# Side-chain replacements in a nanobody against oyster lysozyme 3

A helical phenylalanine, lying beside a tyrosine and an arginine, marked the site on lysozyme 3 of Crassostrea virginica against which this nanobody was modelled. All structures and binding outcomes were computed, so experiments might show something different.

Target sequence: SDAPCTNSGGVCQDDHLACHNGHYQSGLCTGGAHRRCCLTSASHTGSFSTGIVSQQCLQCICNVESGCKAIGCHFDVNSDSCGYFQIKEGYWHDCGSPGSSWRSCANDLACASKCVQAYMSRYIGFSGCSHSCESYARIHNGGPAGCKHTNTLGYWSHVHAQGCSHNSK

Starting nanobody: EVQLVESGGGLVQPGGSLRLSCAASGFTDEFDMFSWVRQAPGKGLEWIGRILPGVDAVYNPSLKSLVTISRDNSKNTLYLQMNSLRAEDTATYYCARDDSRGYYFDYWGQGTTVTVSS

Numbering ran sequentially along each chain and followed no antibody scheme. Initially, the binder's CDR1 and CDR2 loops met target F126, binder R50 formed a salt bridge with target D94, and CDR3 reached target N78, G90 and N141.

## Trial 1: V55G

V55G in CDR2 was a probable impairment to predicted binding. The valine had rested against target R122 and F126, and without its side chain the binder could not be placed reliably. Lost nonpolar contact may have been responsible, and the starting design was kept.

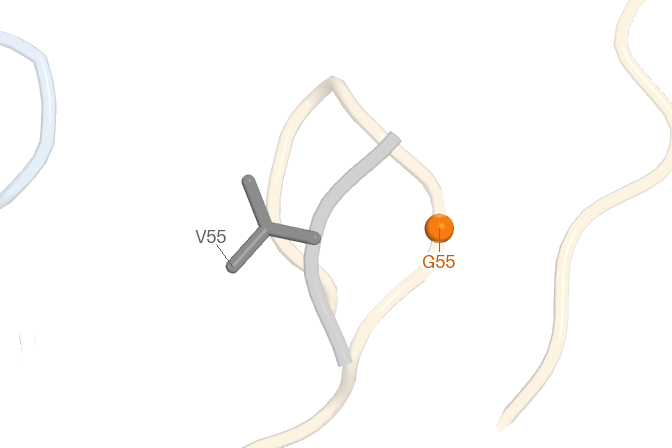
V55G, with the old binder laid onto the new pose and no target residue near enough to draw; close-ups show old side chains in gray, new ones in orange and target residues in blue. In every panel, a dashed line is a polar contact in that particular model; the text goes by what most predictions agree on, which may be fewer bonds.

## Trial 2: L52E

The L52E replacement in CDR2 was predicted to compromise affinity. Leucine had lain against target Y123, F126 and P144, whereas the variant gave no dependable pose. These rings probably offered little compensation for stripping water from a carboxylate, and leucine stayed.

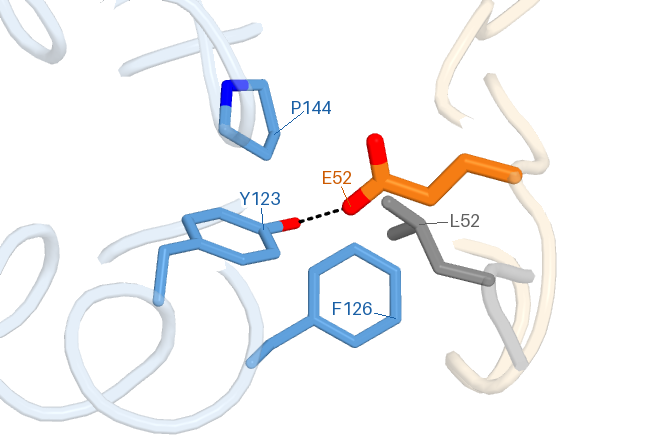
L52E with target Y123, F126 and P144.

## Trial 3: G102D

Predicted binding improved greatly after G102D in CDR3. Glycine had made no lasting contact, but aspartate reached target V77 and K88, despite the like charge of nearby target D76. Binder Y103 gained packing against target Y91 and D94 and a hydrogen bond to the latter, while binder R101 lost its bond to the target N141 backbone. Filling the space and resettling the loop plausibly outweighed any repulsion. G102D was carried forward.

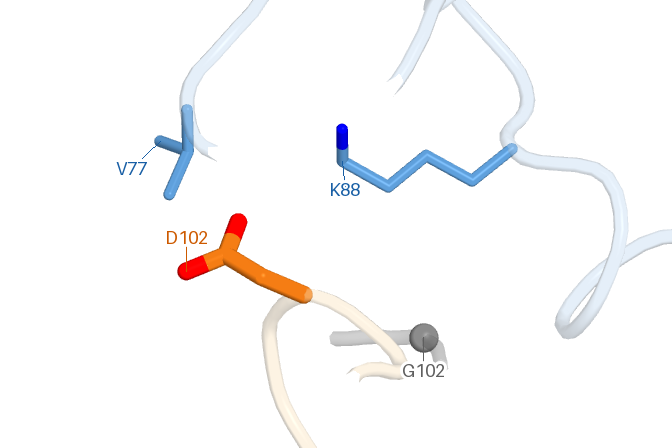
G102D with target V77 and K88.

## Trial 4: V55E and Y103Q

The modelled interaction suffered severely with V55E in CDR2 and Y103Q in CDR3. Valine had covered target R122 and F126, while tyrosine had packed against target G90, Y91 and D94 and hydrogen-bonded to D94 and Y119. No trustworthy pose emerged. Losing the aromatic ring could have been costly, but neither replacement was tested alone, and both were dropped.

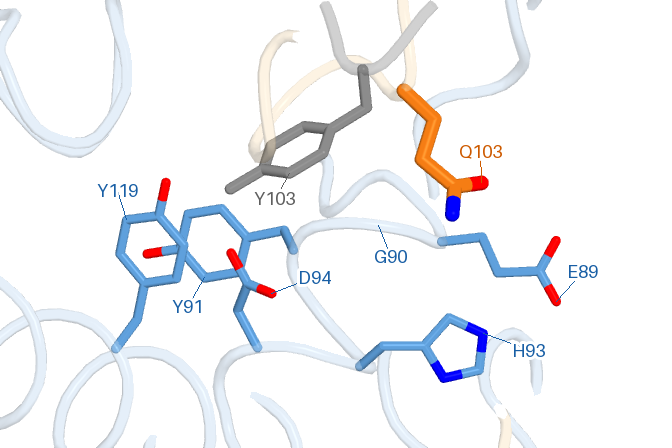
Y103Q with target E89, G90, Y91, H93, D94 and Y119.

## Trial 5: L52W

The L52W variant underperformed the best design so far in predicted binding. Tryptophan kept target F126 and P144 but exchanged Y123 for A145. Elsewhere, binder V58 reached target R122, and binder D102 lost target K88. Together with L52E, this suggested that the position suited a moderately sized nonpolar side chain, and leucine remained.

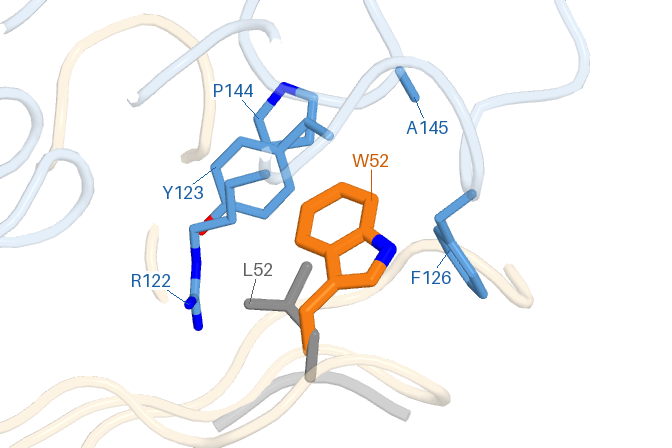
L52W with target R122, Y123, F126, P144 and A145.

## Trial 6: S100T

S100T in CDR3 was a probable wash for predicted binding. Both side chains only grazed target G142, G143 and P144, so the added methyl apparently had little to grip. Binder V58 gained contact with target R122 as binder V55 lost it, and binder L52 left target F126. The replacement was not adopted.

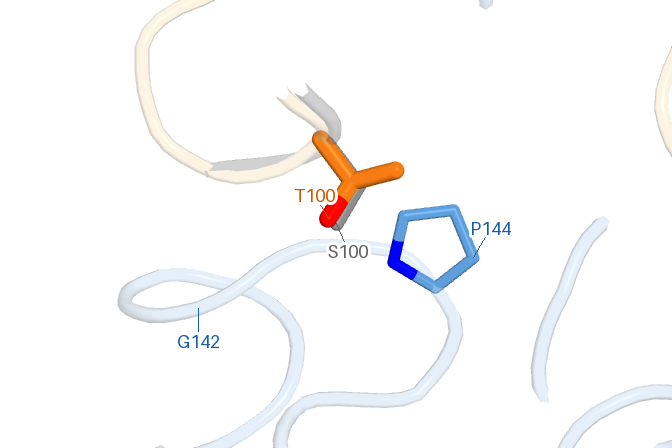
S100T with target G142 and P144.

## Trial 7: V55G and S100Q

Together, V55G and S100Q were predicted to boost affinity. Glycine gave up the valine's contacts with target R122 and F126, while glutamine brushed target G142 through A145 and H149. CDR2 repacked: binder P53 took over target Y123 and F126 from binder L52, which now met target R122.

V55G alone had hurt the starting design, so its effect may have depended on Q100 or the intervening G102D. Neither replacement could be credited separately, and both were carried forward.

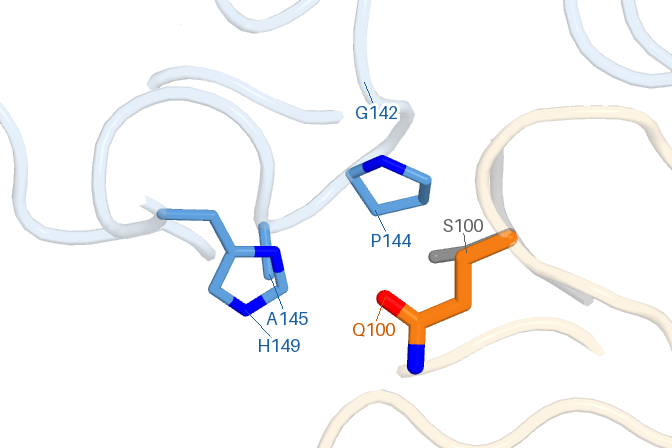
S100Q with target G142, P144, A145 and H149.

## Trial 8: Y104D

Computed binding deteriorated after Y104D in CDR3. Aspartate preserved the tyrosine's contact with target N78 and added a hydrogen bond to it, while binder V58 and Q100 gained packing against target D94 and P144, respectively. These gains did not explain the decline, which perhaps reflected the cost of partly burying a charge. Tyrosine was retained.

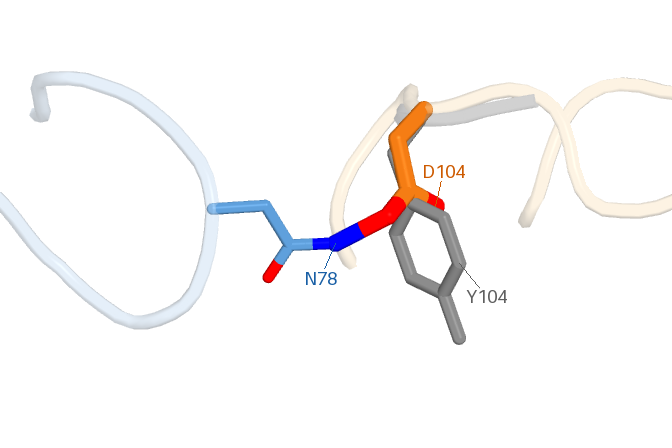
Y104D with target N78.

## Trial 9: Y59T and D102I

The predicted interaction suffered heavily with Y59T in CDR2 and D102I in CDR3. Threonine lost the tyrosine's faint contact with target H93. Isoleucine kept target K88 and traded V77 for packing and a backbone hydrogen bond with N78. Binder R50 and R101 lost hydrogen bonds to target G90 and N141, respectively, suggesting a wider disturbance that could not be assigned to either replacement. Neither was kept.

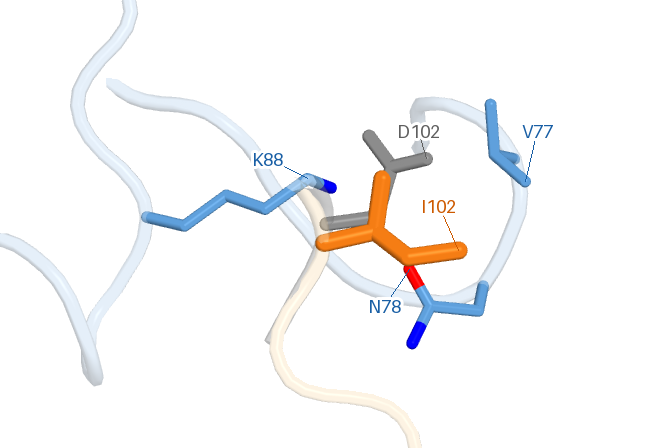
D102I with target V77, N78 and K88.

## Trial 10: Q100R

In modelled binding, the Q100R variant fell far short of the best design so far. Like glutamine, arginine merely skimmed target G142, G143 and P144, but binder P53 lost target Y123 and P144, and binder F31 lost target S127. The long, positive side chain may have unsettled the other loops, and glutamine stayed.

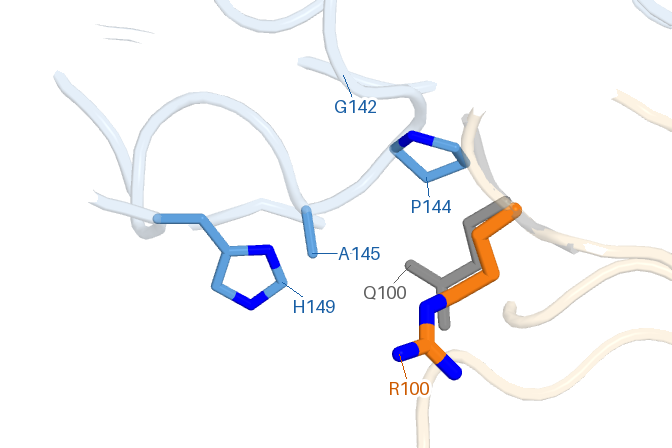
Q100R with target G142, P144, A145 and H149.

## Trial 11: D102Y

D102Y was a probable improvement in predicted binding. Tyrosine maintained the packing against target V77 and K88 and added a backbone hydrogen bond with N78, although binder Y103 lost packing against target Y119. A neutral ring plausibly suited the nonpolar parts of valine and lysine while removing the repulsion from target D76. D102Y was carried forward.

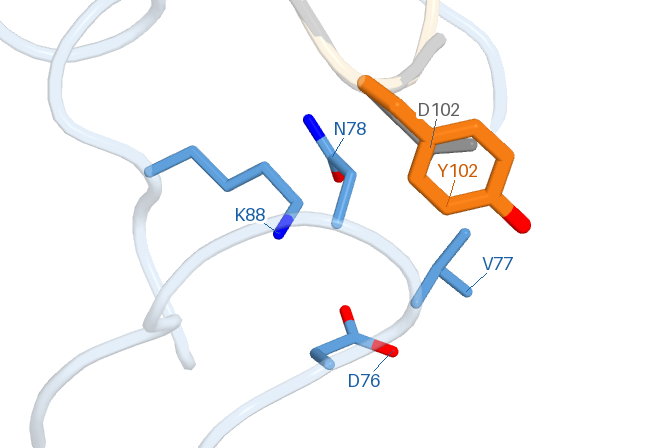
D102Y with target D76, V77, N78 and K88.

## Trial 12: P53F

The P53F replacement in CDR2 was predicted to compromise affinity severely. Proline had contacted target Y123 and F126, but the larger phenylalanine reached only F126. Despite some gains elsewhere, binder F31 lost target P144 and K148, and binder R101 lost its bond to the target N141 backbone. Proline, whose compact ring may have held the loop in shape, was retained.

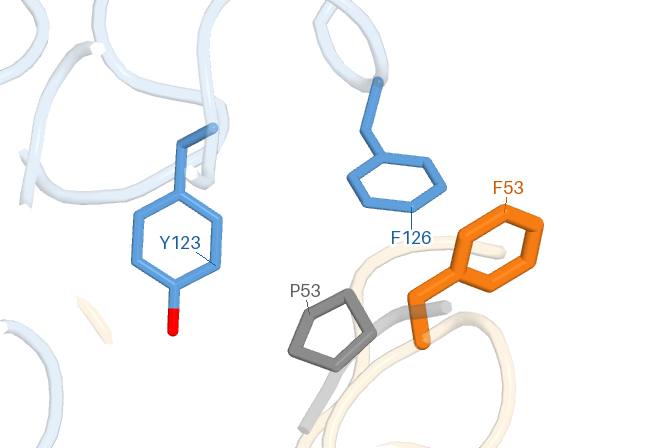
P53F with target Y123 and F126.

## Trial 13: Q100V

Predicted binding remained comparable after Q100V. Valine settled against target P144, which glutamine had only brushed, but binder F31 lost target K148, binder Y104 lost target N78, and binder Y103 lost its hydrogen bond to target Y119. Gains and losses apparently cancelled, and glutamine was kept.

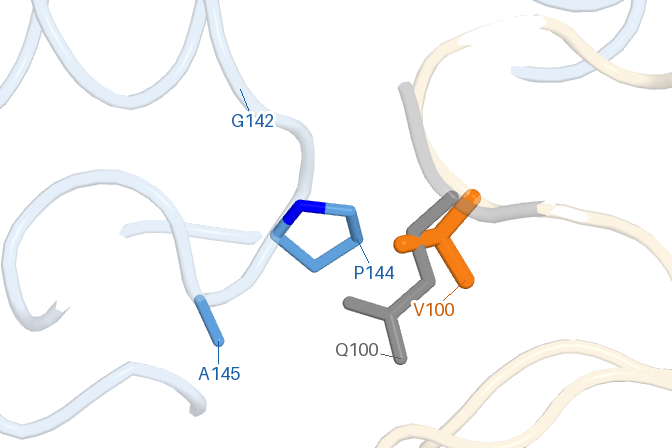
Q100V with target G142, P144 and A145.

## Trial 14: R101M and Y102D

The computed interaction suffered slightly with R101M and Y102D, both in CDR3. Methionine preserved the arginine's packing against target N141 and G142 without its hydrogen bonds. Aspartate formed a salt bridge with target K88, and its backbone hydrogen bond involved target S79 in place of N78. Because reversing trial 11 could by itself account for the decline, R101M probably cost little. The pair was not adopted.

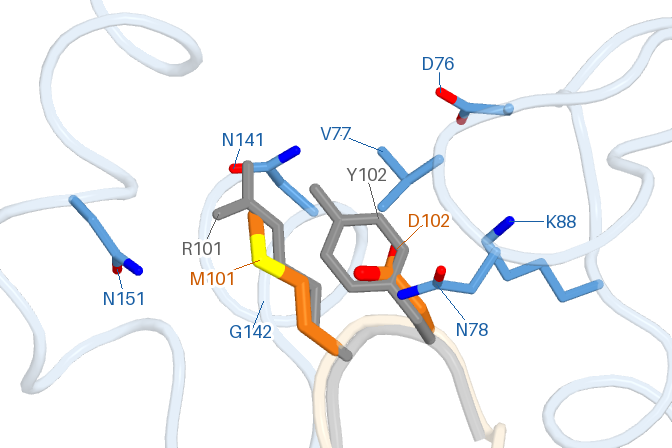
Y102D and R101M with target D76, V77, N78, K88, N141, G142 and N151.

## Trial 15: V58I and Y102N

The variant with V58I in CDR2 and Y102N in CDR3 greatly underperformed the best design so far in predicted binding. Isoleucine extended the valine's contact with target H93 to D94 and R122, while asparagine kept the tyrosine's partners. These local contacts did not explain the drop, although binder F31 lost target S127, P144 and K148. The two effects could not be separated, and both replacements were discarded.

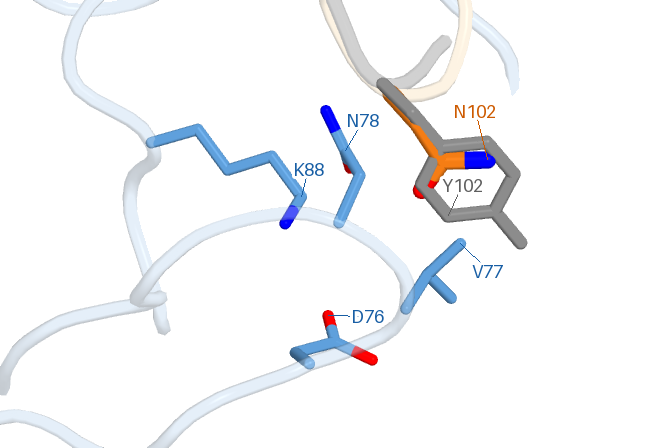
Y102N with target D76, V77, N78 and K88.

## Trial 16: L52M and G54V

L52M with G54V, both in CDR2, was a probable large impairment to modelled binding. Methionine kept target R122 and added Y123, and valine pressed against target F126, which glycine had scarcely reached. Binder F31 again lost target S127, P144 and K148. Extra bulk in CDR2 may have displaced CDR1, though neither replacement could be singled out. Neither was kept.

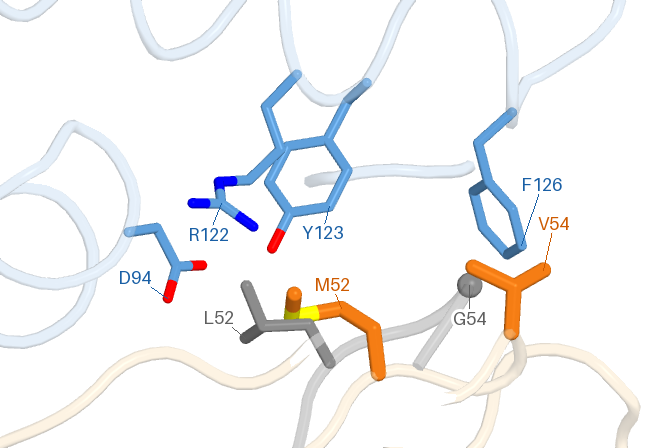
L52M and G54V with target D94, R122, Y123 and F126.

## The final design and the target's preferences

The best design overall came from trial 11. It carried V55G, S100Q and G102Y relative to the start, with far better predicted binding and a confidently modelled interface.

Final nanobody: EVQLVESGGGLVQPGGSLRLSCAASGFTDEFDMFSWVRQAPGKGLEWIGRILPGGDAVYNPSLKSLVTISRDNSKNTLYLQMNSLRAEDTATYYCARDDQRYYYFDYWGQGTTVTVSS

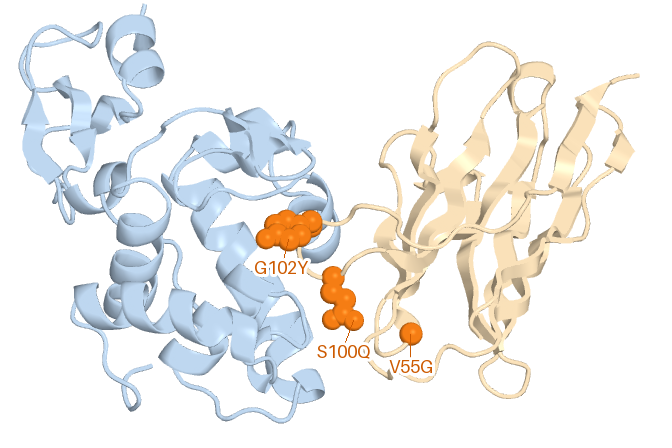
The final complex, with the target in pale blue, the binder in pale orange and the side chains that differ from the start as orange spheres.

In CDR3, the predictions favored tyrosines: binder Y102 against target V77 and K88, Y103 bonded to target D94 and Y119, and Y104 against target N78. The evidence was clearest at binder position 102, where aspartate surpassed glycine and tyrosine surpassed aspartate. Position 100 tolerated several neutral side chains, and the hydrogen bonds of binder R101 appeared less important.

Around target R122, Y123 and F126, the predictions favored a compact CDR2, with leucine at 52, proline at 53 and glycines at 54 and 55, the last only alongside the CDR3 changes. Binder F31 spread its ring between target F126, P144 and K148, and lost contacts in several of the poorest variants. Salt bridges from binder R50 and D56 to target D94 and R122, respectively, and packing of binder W47 and V58 against target H93 completed the interface, though none of these residues was tested alone.

The predictions disfavored acidic residues at binder positions 52 and 104, arginine at 100, and large aromatics at 52 and 53. New contacts at a replaced residue were a poor guide to predicted affinity unless the rest of the interface was also considered.